Target: Maintenance system killer protein, numbered sequentially along the chain shown: MQRTAYHINEVLKLLDKAKDDGATVNMKAWTQDGQTIDYTGWLVRGGSWRGGFHRLVNPANGEVRTVPDIFIFNFLGKPVYL
Starting binder, a nanobody (VHH), numbered the same way: QVQLQESGGGLVQAGGSLRLSCKASGITLSTYVTTWYRQAPGKERELVALIFTGGKTRTVDSVKGRFTISRDNVQNTVYLEMNNLKPEDTAVYYCNALNTDTDEQYWGQGTQVTVSS

A model of the two together, with the target as the first chain:
């Protein structure tokens, strides 16, 4: 059975695992003004399980971005639904 | 002083409609992502819909086609237009404003929506 999409809750579990494992992510998310950013290759620094966001770090330059969980629309090349 | 004030909730029969309002003071909502959440008794708070600063919207599948989020920048108000209401839509509805550049986040106190069969 081929996977066609991820539910956001599945994505959040996988992000927590990536943080624990020190693994990079493969995902895309919107910015607050509706532009898109490809976070593939970034690390998960942490998250606020009450705030509904994760902080990602670009290992190439140390840039940190706050990514609200509900902004994530693509994970492992598949759509994310809410 | 930042305040988000929800209004427009109430009791409505199944199949009916309501429009919720989230009026802000102390901030300009067009610079925040505004989100509607809801929480039914004994359940976790869940996302309903959000509107980005540029006006793009995102709505959860369970209410897609029935609920519409919008913003009026002159009134500094975000709306949730709810149509074809069902008993499972019964919850307290909360407005949230988020700015990811400043990490500011604000919540309203909520408005009760009750849908009777």
The structures and binding outcomes on this page were all computed, and none of them was measured.

The first variant carried F52T and T53K, two neighboring mutations in CDR2, and was compared with the starting design as the reference. In the reference, the binder's Phe52 lay against the target's Trp30, Gln32 and Phe71. Thr53 made a backbone-to-backbone hydrogen bond with the target's Gln32, and its side chain also hydrogen-bonded to the backbone of that residue. Together, F52T and T53K were predicted to diminish affinity, and the reference stayed in place. The model did not settle on a position for the altered binder, so no new contacts could be read. Losing the aromatic ring probably cost contact with the target's hydrophobic residues, though the pair cannot show how much each mutation mattered.

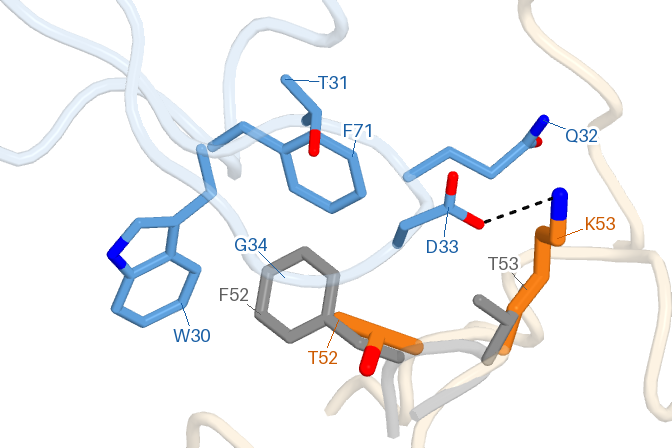
Close-up of F52T and T53K, with the old side chains in gray, the new ones in orange and the target's residues, including Trp30, Gln32 and Phe71, in blue. These views use one predicted model apiece and draw its polar contacts as dashes; the text goes by what most predictions agree on, which may be fewer bonds.

The next variant moved to CDR3 with L98D and T100N. In the reference, Leu98 sat against the target's Pro68. Thr100 touched Pro68 and Phe71, hydrogen-bonded to Gln32, and made a second hydrogen bond to Gln32 through its own backbone. Once L98D and T100N were made, the binder was expected to grip the target more loosely than the reference did, so the reference was kept. No reliable placement came out for the new side chains. A likely reason is that a charged aspartate is a poor partner for a nonpolar proline, but T100N was never separated from it.

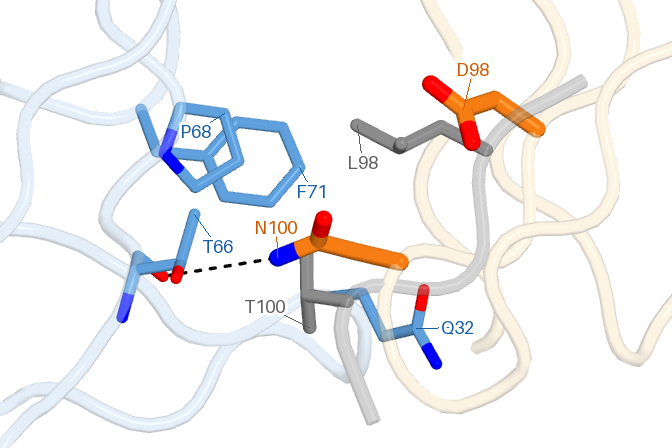
Close-up of L98D and T100N beside the target's Gln32, Thr66, Pro68 and Phe71.

V33I and T53R were then combined on the same reference. Val33, in CDR1, packed against the target's Gln32 and Phe71, while Thr53 held the backbone of Gln32 as described above. Following V33I and T53R, the target was predicted to be bound worse than by the reference, which remained the starting design. The new contacts were too uncertain to describe. Arginine is much larger than threonine and carries a charge, which may have disturbed the close contact with Gln32. Whether the modest enlargement at position 33 also did harm is unresolved.

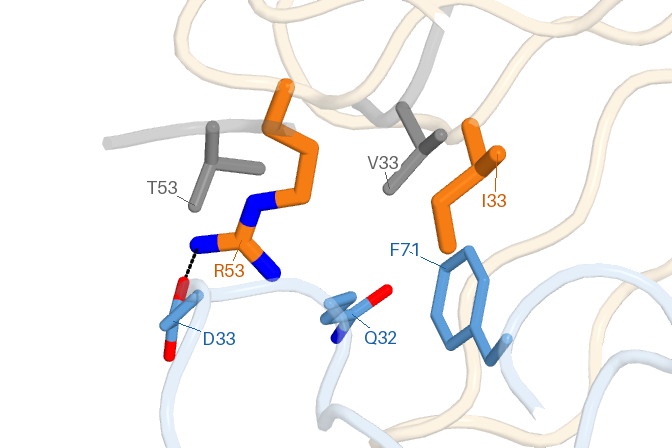
Close-up of V33I and T53R beside the target's Gln32, Asp33 and Phe71.

K56I was a single mutation in CDR2. In the reference, Lys56 rested on the target's Trp30. In the K56I variant, the binder's hold on the target was predicted to be unchanged, and the starting design was retained. Ile56 lost the Trp30 contact and came only marginally near Gly34. Elsewhere, the binder's Phe52 gained contact with Thr31 and Asp61 gained contact with Tyr81, while Leu98 moved off Pro68. The even result suggests that the lysine's contact with Trp30 was not essential here.

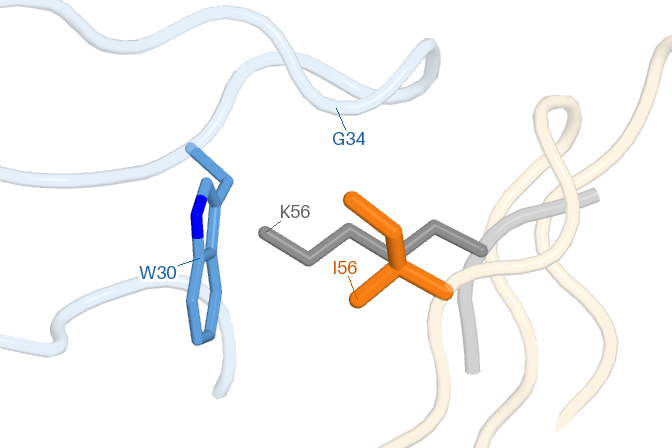
Close-up of K56I beside the target's Trp30 and Gly34.

T53K came back in another variant, this time joined by N99S in CDR3. Thr53 still had its two hydrogen bonds to the target's Gln32, and Asn99 made only a marginal contact with that same residue. Predicted affinity class for T53K with N99S: compromised. The reference did not change. The prediction gave no dependable pose from which to read the new lysine or serine. Lysine cannot replace threonine's small hydroxyl-bearing side chain like for like, which may have weakened the hold on Gln32, although a contribution from N99S cannot be excluded.

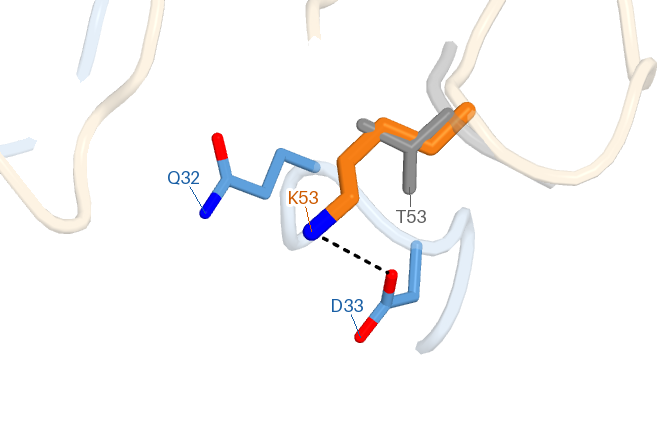
Close-up of T53K beside the target's Gln32 and Asp33.

V33T and D101Y paired a CDR1 mutation with one in CDR3. In the reference, Val33 packed against the target's Gln32 and Phe71, and Asp101 hydrogen-bonded to Gln32. If V33T and D101Y were tested, the variant would be expected to come out behind the reference, so neither was carried forward. Their new contacts could not be assigned with confidence. Threonine is more polar than valine and so probably less suited to lying against Phe71, but the loss of Asp101 could equally account for the result.

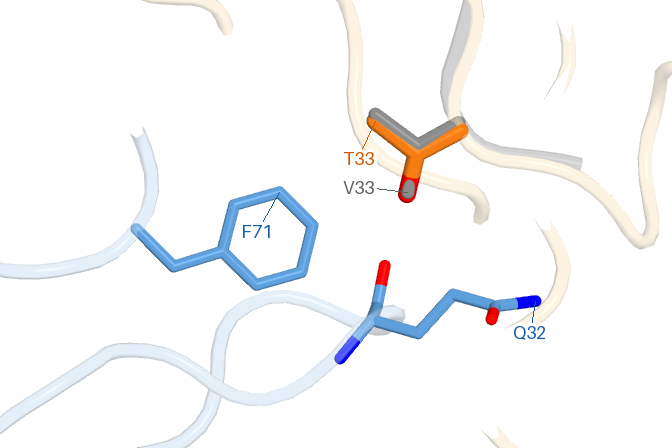
Close-up of V33T beside the target's Gln32 and Phe71.

F52W tested position 52 alone, exchanging one aromatic residue for a larger one. Phe52 still touched the target's Trp30, Gln32 and Phe71 in the reference. F52W was predicted to diminish affinity, and Phe52 was kept. No trustworthy set of contacts emerged for Trp52. As the new residue was also aromatic, its extra bulk is the more probable problem.

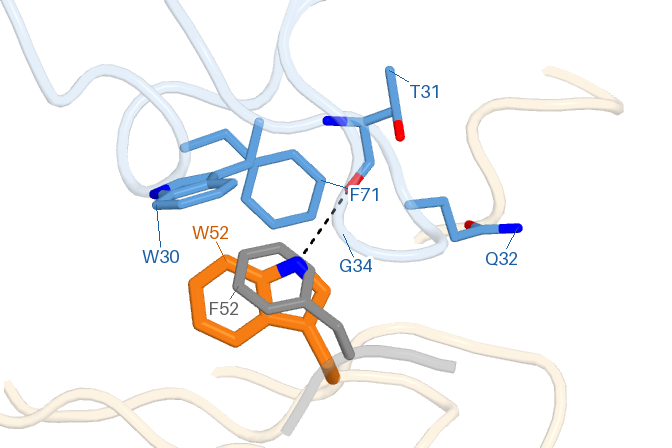
Close-up of F52W beside the target's Trp30, Thr31, Gln32, Gly34 and Phe71.

Another CDR2 pair was F52I with R58W. Phe52 had the same three target contacts as before. Arg58 packed on Leu82, and its side chain hydrogen-bonded to the backbone of Ile70, Ile72 and Val80. Once F52I and R58W were made, the binder was expected to hold the target more loosely than the reference did, and the starting design stayed the reference. The variant's interface was not defined well enough to list contacts. Tryptophan could not be expected to reproduce the arginine's several hydrogen bonds, yet F52I changed a central contact at the same time, so the cause remains open.

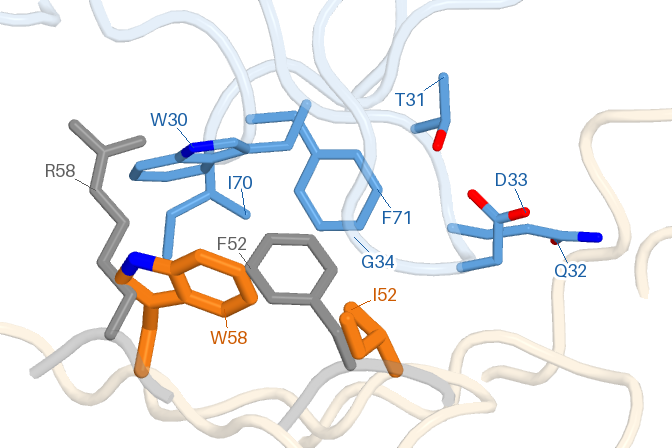
Close-up of F52I and R58W beside target residues that include Trp30, Gln32, Ile70 and Phe71.

F52L was made by itself on the starting design, replacing the ring that lay against the target's Trp30, Gln32 and Phe71 with a branched aliphatic side chain. Following F52L, the target was predicted to be bound about as well as by the reference, and Phe52 was retained. Leu52 kept all three contacts. The binder's Asp61 also came into contact with Tyr81, while Leu98 lost Pro68. Leucine is hydrophobic and fairly large, which probably let it stand in for phenylalanine in this setting.

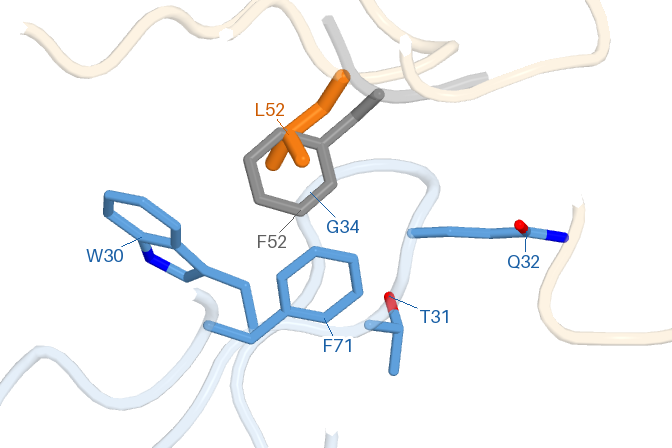
Close-up of F52L beside the target's Trp30, Thr31, Gln32, Gly34 and Phe71.

L98M and T100V returned to the two CDR3 positions with different side chains. In the reference, Leu98 touched the target's Pro68, while Thr100 touched Pro68 and Phe71 and made two hydrogen bonds to Gln32, one of them through its backbone. In the variant with L98M and T100V, the binder's hold on the target was predicted to be stronger, and both mutations entered the new reference. Met98 reached Phe71 as well as Pro68. Val100 kept its backbone hydrogen bond and both packing contacts but lost the other hydrogen bond. Phe52 also gained Thr31, and Asp61 gained Tyr81. Nonpolar side chains probably suited Pro68 and Phe71, though the gain cannot be divided between the two mutations.

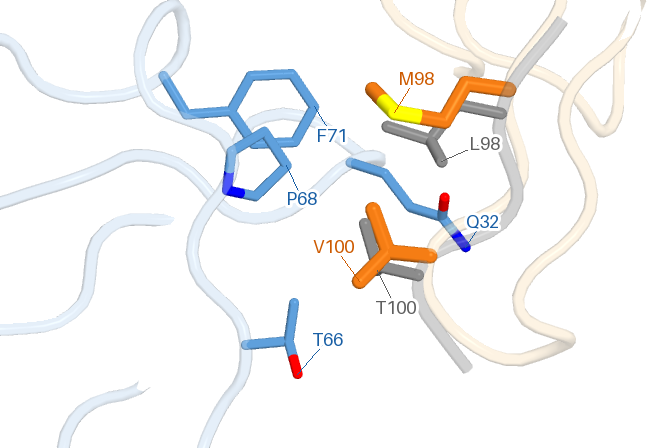
Close-up of L98M and T100V beside the target's Gln32, Thr66, Pro68 and Phe71.

L50P and G54S were added to this new reference, both in CDR2. The binder's Leu50 now packed against the target's Ile70 and Phe71, and Gly54 came only slightly into contact with Gln32 and Asp33. Predicted affinity class for L50P with G54S: severely compromised. The reference was left as it was. Neither new residue could be placed reliably against the target. Proline restricts the backbone and has a smaller side chain than leucine, so it may have upset the loop, but G54S was not tested apart from it.

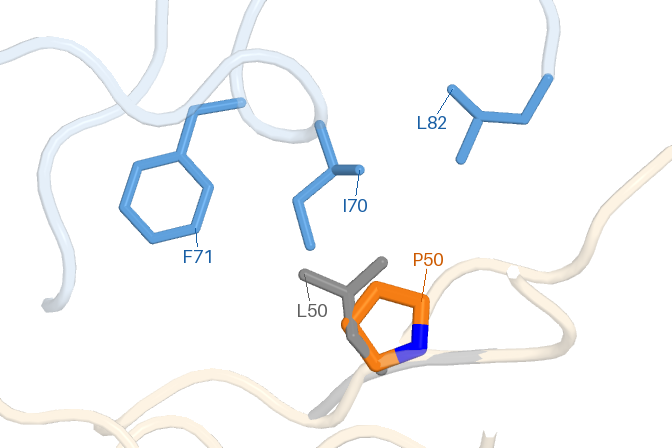
Close-up of L50P, laid onto the earlier design's pose, beside the target's Ile70, Phe71 and Leu82.

F52A and D101T were combined next. In the current reference, Phe52 touched the target's Trp30, Thr31, Gln32 and Phe71, and Asp101 hydrogen-bonded to Gln32. If F52A and D101T were tested, the variant would be expected to come out far behind the reference, which therefore stood. The contacts of Ala52 and Thr101 could not be resolved. Alanine is too small to cover what phenylalanine covered, a plausible source of much of the loss, although the change at Asp101 may have added to it.

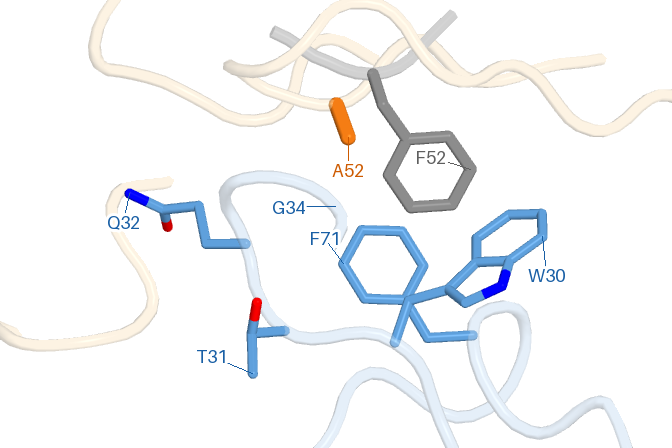
Close-up of F52A beside the target's Trp30, Thr31, Gln32, Gly34 and Phe71.

L50F enlarged the hydrophobic side chain that packed on the target's Ile70 and Phe71. L50F was predicted to leave affinity intact, and Leu50 was kept. Phe50 held both contacts and added Trp30. Around it, Phe52 gained Asp33 and Arg58 gained Trp30, but Lys56 lost Trp30 and Arg58 lost its hydrogen bonds to the backbone of Ile70 and Ile72. The added and lost contacts may have roughly offset each other.

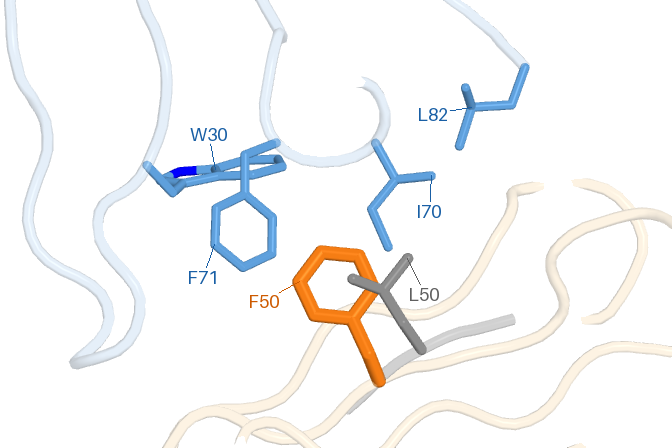
Close-up of L50F beside the target's Trp30, Ile70, Phe71 and Leu82.

G54K placed a long, positively charged side chain where Gly54 had come only slightly into contact with the target's Gln32 and Asp33. Once G54K was made, the binder was expected to grip the target more tightly than the reference did, and Lys54 was carried forward. It packed on Asp33 and formed a salt bridge with it, while Arg58 gained contact with Trp30. The attraction between opposite charges is the likely reason for the gain.

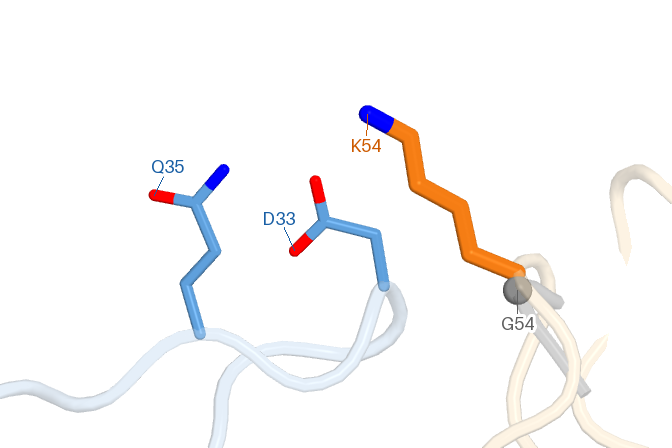
Close-up of G54K beside the target's Asp33 and Gln35.

T31S and R58L were then made together. Thr31, in CDR1, had no steady contact with the target. Arg58 packed on Trp30, Phe73 and Leu82 and hydrogen-bonded through its side chain to the backbone of Ile70, Ile72 and Val80. Following T31S and R58L, the target was predicted to be bound better than by the reference, and both mutations were kept. Ser31 still had no steady contact, and Leu58 retained only Trp30. Phe52 gained Asp33, while Leu47 lost Ile70 and Leu50 lost both Ile70 and Phe71. The contacts do not explain this improvement, since more were lost than gained.

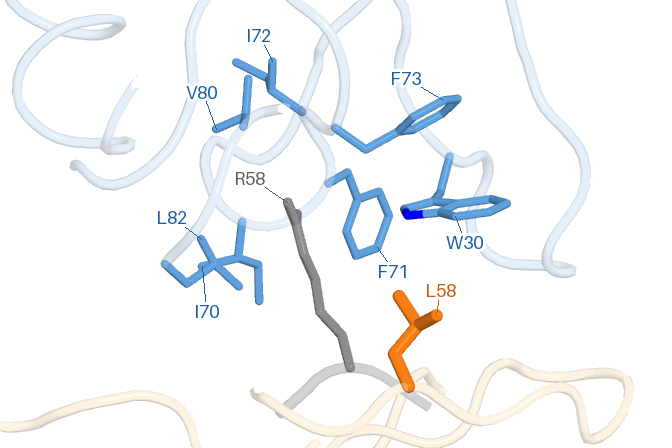
Close-up of R58L beside target residues that include Trp30, Ile70, Phe73, Val80 and Leu82.

F52L was revisited on the updated reference, now together with D103S in CDR3. Phe52 had come to touch the target's Trp30, Thr31, Gln32, Asp33, Gly34 and Phe71, whereas Asp103 had no steady contact. In the variant with F52L and D103S, the binder's hold on the target was predicted to be far weaker, and the reference was kept. Leu52 touched only Gln32 and Phe71, and Ser103 touched nothing steadily. Lys56 lost Gly34 and Met98 lost Phe71, although Leu47 and Leu50 regained Ile70 and Val100 packed on Gln32. The smaller leucine probably covered less of the target here, but a part played by D103S cannot be ruled out.

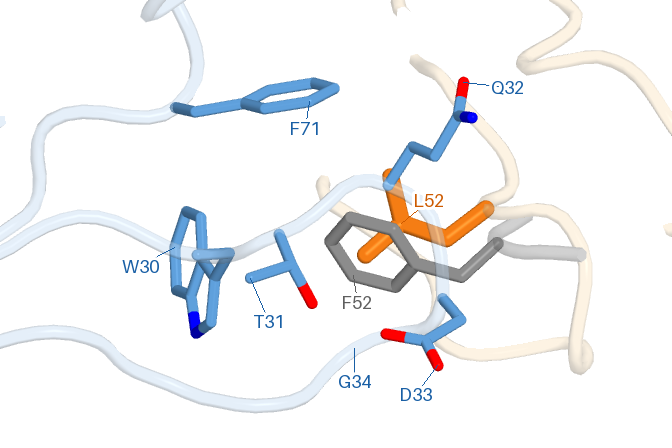
Close-up of F52L beside the target's Trp30, Thr31, Gln32, Asp33, Gly34 and Phe71.

The best design overall was therefore the reference carrying T31S, G54K, R58L, L98M and T100V. It was predicted to bind far better than the starting design, with moderate confidence in its modelled interface.
Best design: QVQLQESGGGLVQAGGSLRLSCKASGITLSSYVTTWYRQAPGKERELVALIFTKGKTLTVDSVKGRFTISRDNVQNTVYLEMNNLKPEDTAVYYCNAMNVDTDEQYWGQGTQVTVSS

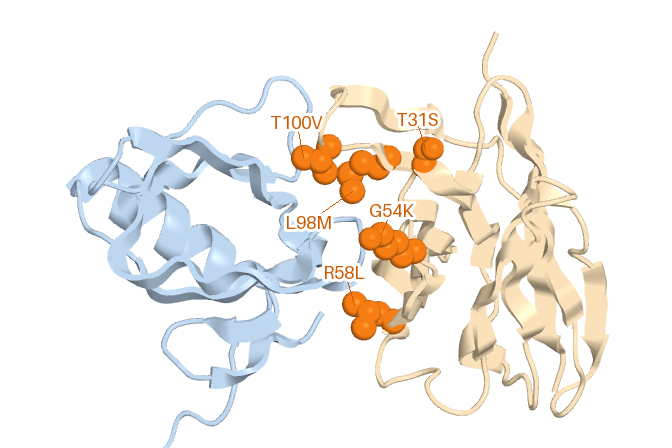
The whole final complex, with the target in pale blue, the binder in pale orange and the side chains that differ from the start as orange spheres.

For this target, the predictions favor a binder with a broad hydrophobic side chain at position 52, lying across the strand around Trp30 and reaching Phe71. Phenylalanine was the best-supported choice. Leucine matched it in the starting design but not in the later variant that also carried D103S. Tryptophan alone fared worse, and threonine, isoleucine and alanine appeared only in losing pairs.

The target's Gln32 appears to want a small, hydrogen-bonding residue at position 53. Threonine filled that role, and lysine and arginine are best avoided there, with the reservation that both were tested only alongside other mutations. Val33 and Asp101 also contacted Gln32 and are sensible to keep, but their replacements were never isolated either.

Pro68 and Phe71 favor nonpolar side chains at positions 98 and 100, where methionine and valine did well as a pair and aspartate and asparagine did poorly as a pair. Asp33 favors a positive charge at position 54, the clearest single gain. At position 50, leucine and phenylalanine were interchangeable in the one direct comparison, while proline looks risky. Position 56 tolerated isoleucine in place of lysine. Leucine at position 58 came with a gain when paired with T31S, but the reason is unclear, so it is a weaker guide than the charge pairing at Asp33.